User: The target is the RNA-binding protein Hfq from Baumannia cicadellinicola subsp. Homalodisca coagulata.

Target: MAQGQSLQDIFLNVLRRERIQVSIYLFNGIKLQGHIESFDQFVIVLKNTISQMVYKHAVSTIVPSKFVSHYANNSSNYSNHSGDRN

Starting minibinder: MSARELAELFESMSEEEFLEYLREEGREGIDLYFEYLENEGLYDAGMAELRKAVEGMSIEEAAEVIVFNMDLIREAMQ

Here is the predicted structure of the unmutated complex.
């Protein structure tokens, strides 16, 4: 079950929580910009002036303006015992 | 590496293996991955922007972003 949760879902959740600005490139050549408001198995809701649903199967690439994966992951560690480790 | 060899390499890896591969190989591994995408017809404007963006990231950050986008491609091709 834990291995069924992809790194994709973890990554999307970081982008959503941190409100990281992203560019979403679609296979048809359209570029969308905003931040991830929500997502599920099939869609991503991208927010800028408006909210729009983007089907994951239409997405070629998501390019974040910055990435903070270590920051978001480490904040959930219970012990901080491994705080001297990544 | 030939297009065939690149495909055999990257298509045989799990997500975790790919992350470790990129972390160990660094920029050379990243460049090989984008070459693989070119060979497969998956190197579009979005991938060019991703390649540019990851130049500004650490190897660890770049690897995670690249694996995330690889998963998107693999799911779209299903």
């Amino acid at each position: 079950m834990a291995q069924g949760q992809s790194l994709q879902d973890i990554f999307l959740n970081v982008l959503r929580r941190e409100r990281i600005q992203v560019s979403i490139y679609l296979f048809n050549g359209i570029k969308l910009q905003g931040h991830i408001e929500s997502f599920d198995q099939f869609v991503i809701v991208l927010k800028n002036t408006i909210s729009q649903m983007v089907y994951k199967h239409a997405v070629s690439t998501i390019v974040p303006s910055k990435f903070v994966s270590h920051y978001a992951n480490n904040s959930s560690n219970y012990s901080n015992h491994s705080g001297d480790r990544n | 590496m030939s297009a065939r060899e690149l495909a055999e390499l990257f298509e045989s890896m799990s997500e975790e293996e790919f992350l470790e591969y990129l972390r160990e190989e660094g920029r050379e591994g990243i460049d090989l991955y984008f070459e693989y995408l070119e060979n497969e017809g998956l190197y579009d404007a979005g991938m060019a922007e991703l390649r540019k963006a990851v130049e500004g990231m650490s190897i660890e950050e770049a690897a995670e972003v690249i694996v995330f986008n690889m998963d998107l491609i693999r799911e779209a091709m299903q």

All structures and binding effects here are model predictions, with nothing measured.

What happens with E to I at position 61 and N to M at position 69 of the binder?

Reply: Binder E61 rests on target F67, while binder N69 touches target T61 and hydrogen-bonds to the I62 backbone. The pair is predicted to be very harmful. No reliable pose emerges; methionine's inability to replace that hydrogen bond may contribute.

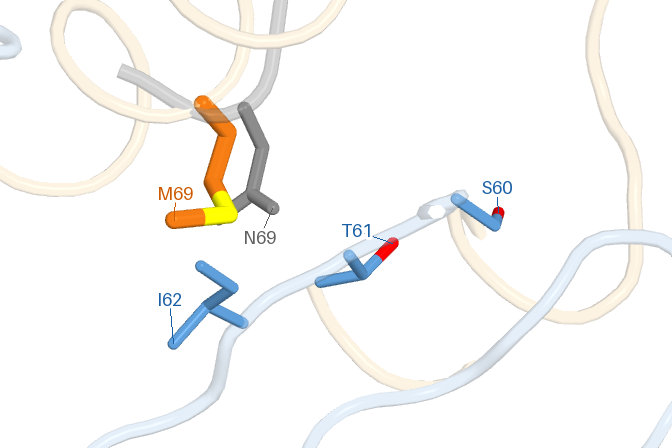
N to M at position 69, with the old side chain gray, the new one orange, and target S60, T61 and I62 blue. Here and below, any dashes link polar atoms that lie close in one sampled model; the description keeps to bonds found in a majority of the models.

User: And I to L at position 73?

Reply: I73 only grazes target S60. This variant is expected to be a stronger binder and becomes the running best. L73 lies against target F27, although binder M47 leaves target T61. Leucine's different branching probably fits the aromatic ring better.

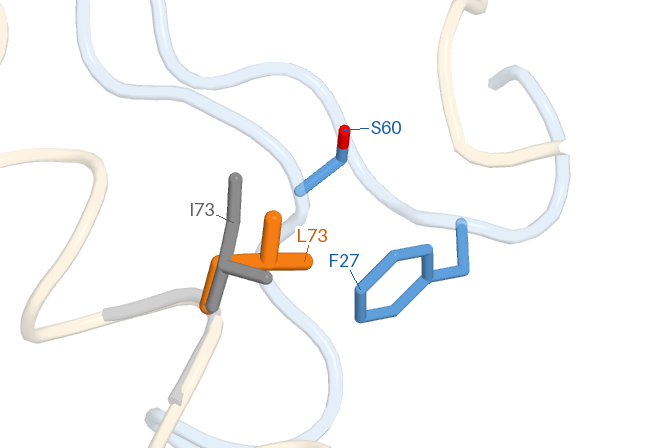
I to L at position 73, near target F27 and S60.

User: What about L to Y at position 72?

Reply: L72 sits against target Q8 and I62. The predicted effect is strongly negative. Tyrosine keeps target Q8 but trades I62 for K56 and V59, hydrogen-bonding to the K56 backbone. Binder N69 and A76 lose packing, suggesting that the larger ring displaces the helix.

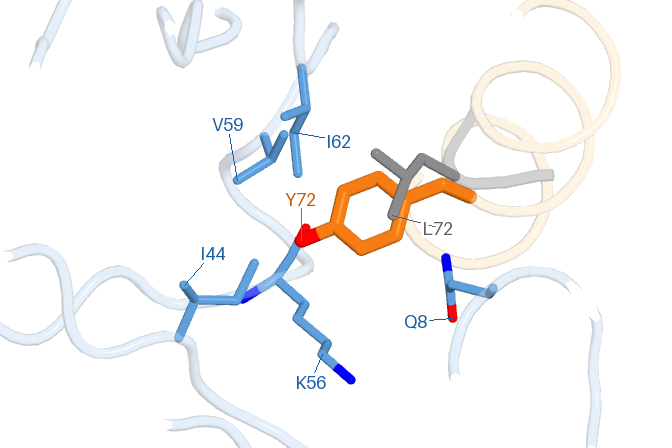
L to Y at position 72, among target Q8, K56, V59 and I62.

User: L to Y at position 50, with A to I at position 76?

Reply: L50 contacts target T61, and A76 meets target F27 and H57. This is a far poorer predicted binder than the running best. It has no dependable pose, though either enlargement could plausibly crowd the interface.

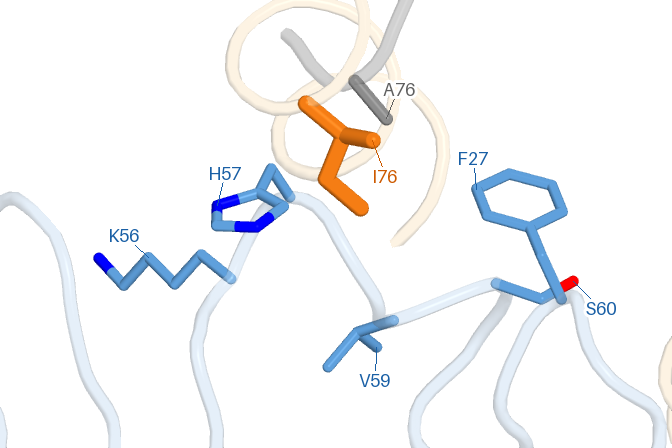
A to I at position 76, beside target F27 and H57.

User: How does D to Q at position 44 fare?

Reply: D44, in a loop, hydrogen-bonds to target S60. The substitution is predicted to be harmless, without a gain, and is not kept. Glutamine leans on target F27 while the binder's A45 backbone bonds to target S60 and T61, perhaps compensating.

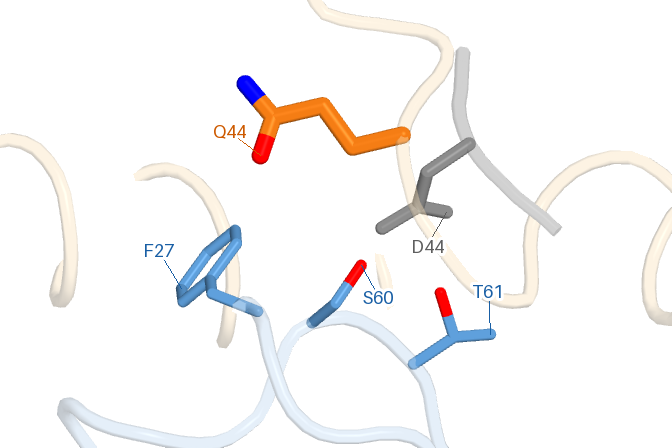
D to Q at position 44, with target F27, S60 and T61.

User: A to L at position 45, plus N to Y at position 69?

Reply: A45 brushes target Y25, and N69 engages target T61 and the I62 backbone. The pair is expected to reduce affinity greatly. The binder cannot be placed confidently, and losing asparagine's backbone bond is again a possible cause.

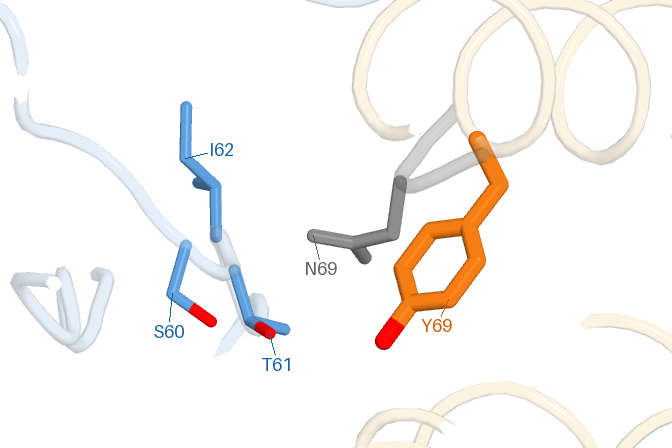
N to Y at position 69, near target S60, T61 and I62.

User: What does E to L at position 75 do?

Reply: E75 hydrogen-bonds to target Q8. The predicted effect is probably negative. L75 touches target K56 and H57, and its backbone bonds to the latter. Its side chain cannot hydrogen-bond to target Q8, which may outweigh those gains.

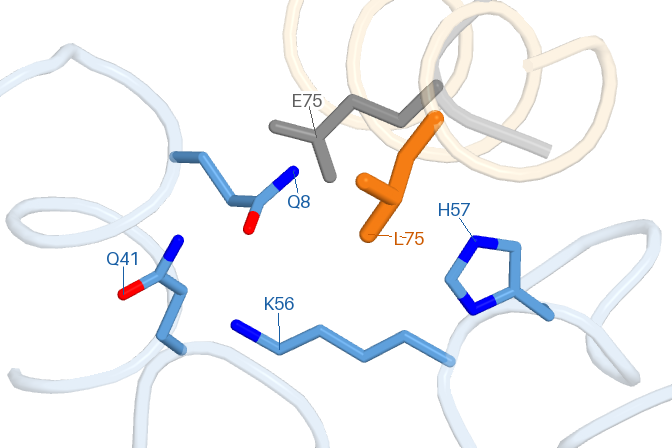
E to L at position 75, among target Q8, K56 and H57.

User: A to Y at position 53, together with D to Q at position 71?

Reply: A53 scarcely reaches target V63, and D71 skims target Q8. This is probably a poorer predicted binder. Tyrosine covers target V63 and P64 and bonds to the K66 and V68 backbones, while glutamine bonds to the target's Q8 backbone. These added contacts do not explain the outcome.

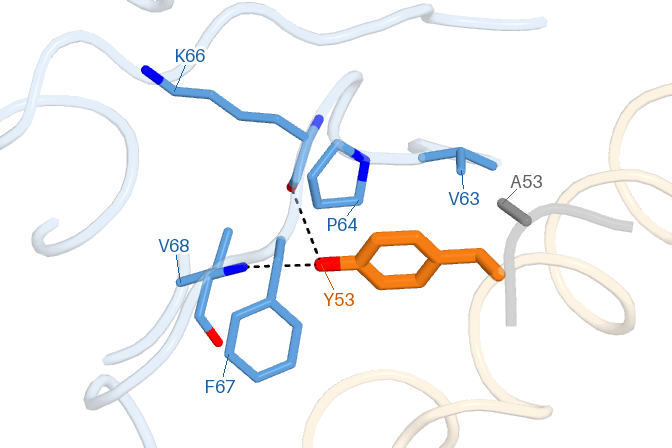
A to Y at position 53, with target V63, P64, K66 and V68.

User: And E to I at position 49 with E to Y at position 75?

Reply: E49 lies on target Y25, and E75 bonds to target Q8. The variant is expected to be a much weaker binder. Both partners remain in contact, but the hydrogen bond disappears and binder L73 leaves target F27. Either loss may matter.

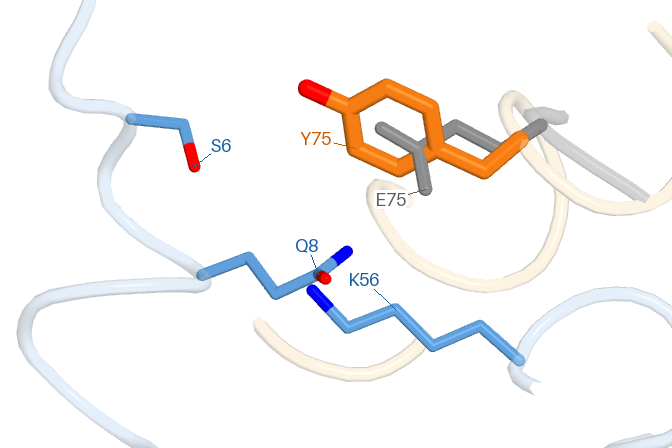
E to Y at position 75, near target S6, Q8 and K56.

User: E to I at position 64, and N to H at position 69?

Reply: E64 contacts target F67 and Y71; N69 holds target T61 and the I62 backbone. Together the substitutions are predicted to be very harmful. Isoleucine meets target F11, Y71 and A72. Histidine keeps target T61 but moves its backbone bond to S60, and binder L50 loses its packing. That shift may unsettle the fit along the strand, though neither substitution is isolated.

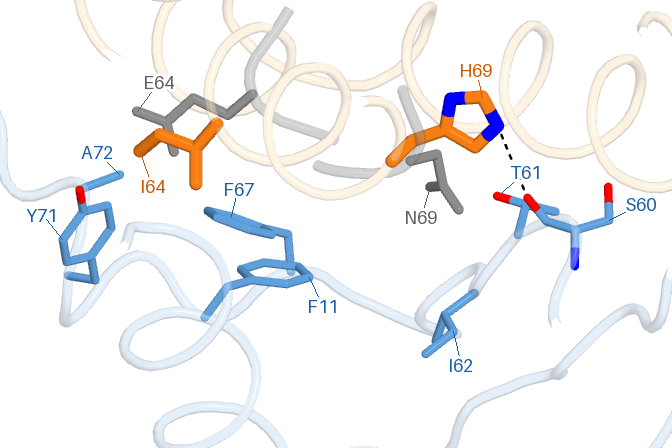
E to I at position 64 and N to H at position 69, with target F11, S60, I62 and Y71.

User: What about A to E at position 45 and E to Q at position 75?

Reply: A45 hardly contacts target Y25, while E75 bonds to target Q8. The predicted effect is slightly positive, and both join the running best. E45 settles against target Y25. Q75 keeps the bond to target Q8, adds one to the Q41 backbone, and bonds through its own backbone to target H57. Glutamate's reach or glutamine's ability to donate hydrogen bonds could account for the gain.

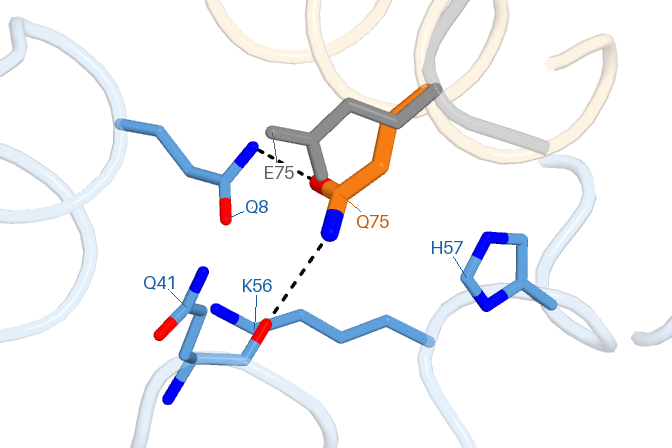
E to Q at position 75, among target Q8, Q41 and H57.

User: E to W at position 49, with M to Y at position 57?

Reply: E49 rests on target Y25, and loop residue M57 on target F67. The pair is expected to reduce affinity. Both rings retain those partners, and tyrosine adds target K66, but binder E64 loses its packing against target H70. The contacts offer no clear explanation.

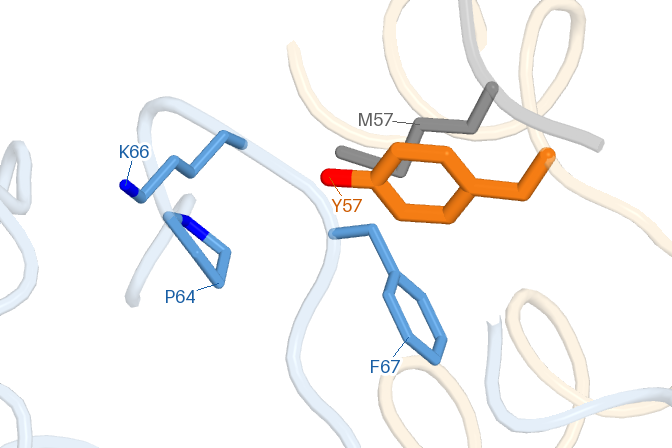
M to Y at position 57, beside target P64, K66 and F67.

User: G to S at position 46, plus A to Y at position 76?

Reply: G46 lightly touches target Y25, T61 and V63; A76 sits against target F27 and H57. The result is a poorer predicted binder. Serine contacts target Y25 and bonds to T61, while tyrosine keeps only target F27. Binder D44 loses its bond to target S60, and binder L72 leaves target Q8, possibly because added bulk shifts the helices.

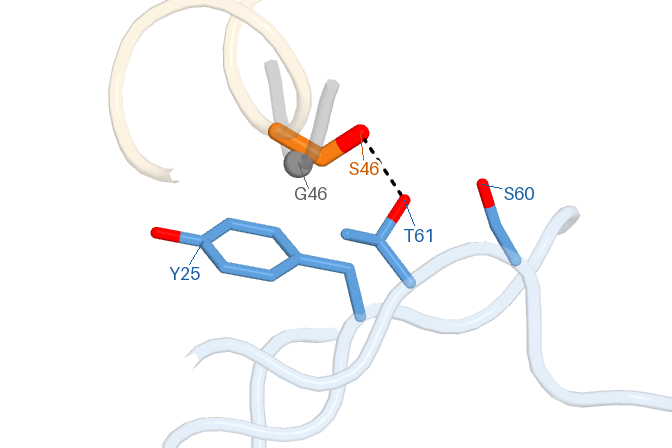
G to S at position 46, near target Y25, S60 and T61.

User: How about V to A at position 67 and D to S at position 71?

Reply: V67 just grazes target L7, and D71 now hydrogen-bonds to target Q8. The pair is expected to enhance affinity and is carried into the running best. Alanine nestles against target L7, and serine preserves the bond. Binder L19, F68 and Q75 gain target L7, L15 and K56, respectively. Smaller side chains may let the helix sit closer, though neither earns the credit alone.

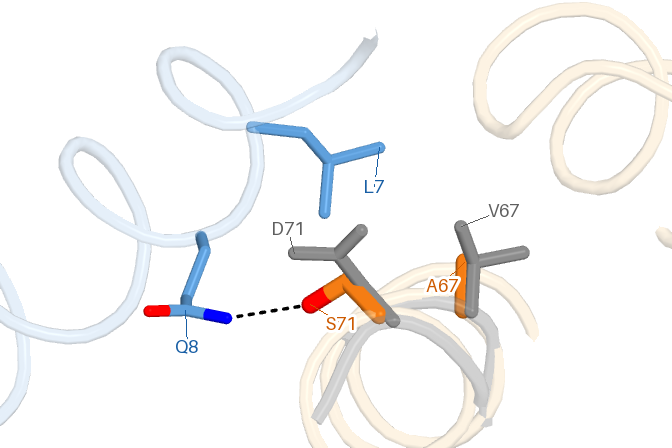
V to A at position 67 and D to S at position 71, with target L7 and Q8.

User: F to V at position 68, and Q to Y at position 78?

Reply: F68 is surrounded by target Q8, F11, L12, L15 and I62, whereas binder Q78 has no lasting contact. The predicted effect is strongly negative. Valine reaches only target L7, Q8 and F11, and tyrosine finds no stable partner. An underfilled hydrophobic pocket is the likeliest reason.

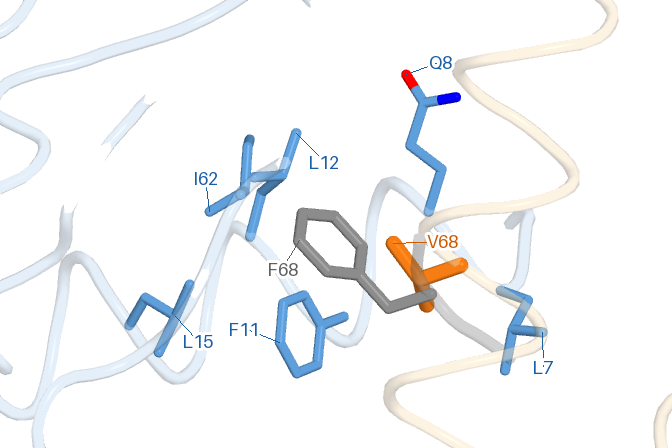
F to V at position 68, among target F11, L12, L15 and I62.

User: What does E to D at position 15 do?

Reply: E15 makes only marginal contact with target L7. Predicted affinity is about unchanged, so the running best stays. Aspartate is similarly peripheral, which probably makes its length unimportant.

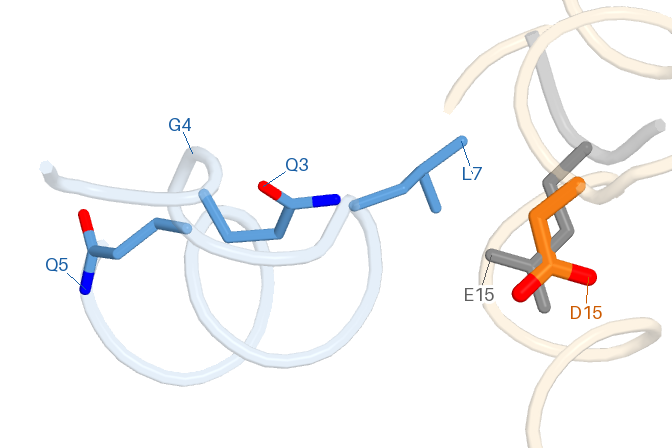
E to D at position 15, near target Q5 and L7.

User: And E to V at position 60?

Reply: E60 skims target Y71. The substitution is predicted to be harmless but brings no advantage and is not kept. Valine only brushes target A72 and S75, suggesting that this position contributes little.

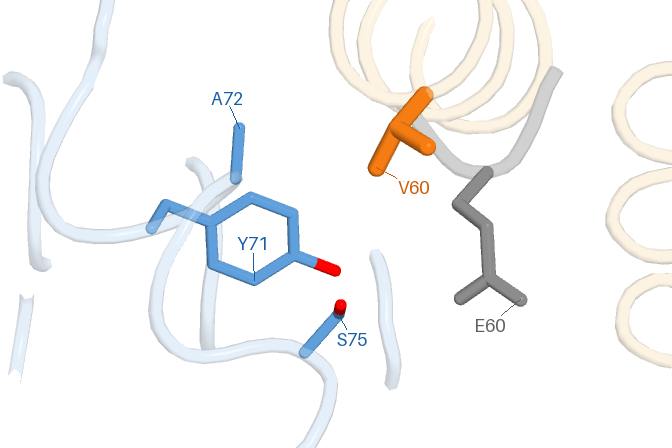
E to V at position 60, beside target Y71, A72 and S75.

User: L to M at position 19, with L to V at position 50?

Reply: L19 touches target L7, and L50 touches target T61. This is expected to be a slightly weaker binder. Both contacts survive, but binder M57, V65 and F68 lose target F67, P64 and L15, respectively. The altered shapes may loosen neighboring packing.

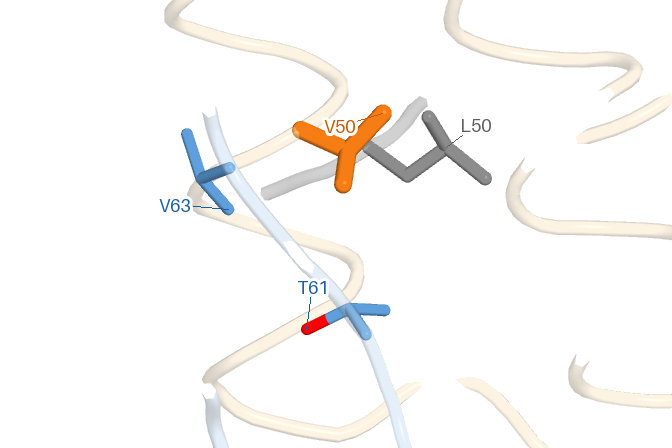
L to V at position 50, near target T61 and V63.

User: Which design is best overall, and what does this target want?

Reply: The best combines A to E at position 45, V to A at position 67, D to S at position 71, I to L at position 73 and E to Q at position 75. It is a far better predicted binder than the start, with a confidently modelled interface.

Its sequence: MSARELAELFESMSEEEFLEYLREEGREGIDLYFEYLENEGLYDEGMAELRKAVEGMSIEEAAEVIAFNMSLLRQAMQ

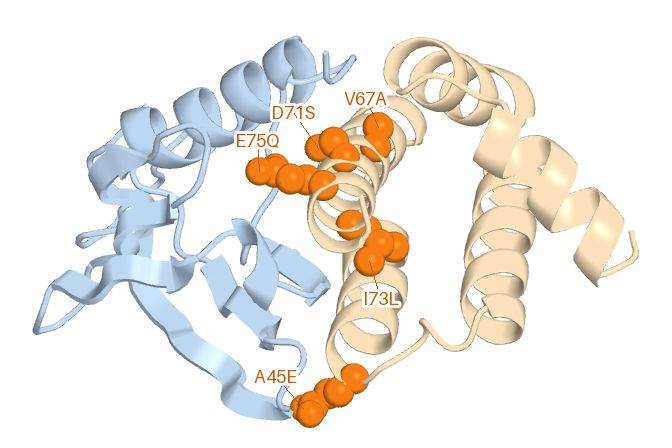
The whole final complex, with the target pale blue, the binder pale orange and side chains that differ from the start as orange spheres.

The predictions favor an interface carried by the binder's last helix. It needs a large aromatic at position 68 for the pocket around target F11, L12 and I62, and leucines at positions 72 and 73 for target I62 and F27. Asparagine at position 69 supplies a bond to the target's strand backbone; every variant replacing it is a far poorer predicted binder, although each carries a second substitution.

Around that core, the predictions favor polar partners for target Q8, with serine at position 71 and glutamine at 75, and small alanines at 67 and 76. On the neighboring helix, glutamates at 45 and 49 suit target Y25, and leucine at 50 suits target T61. Much of this rests on paired substitutions. The predictions argue against shrinking binder position 68, adding bulk at 72 or 76, or giving up side-chain hydrogen bonds at 69 and 75 for extra packing.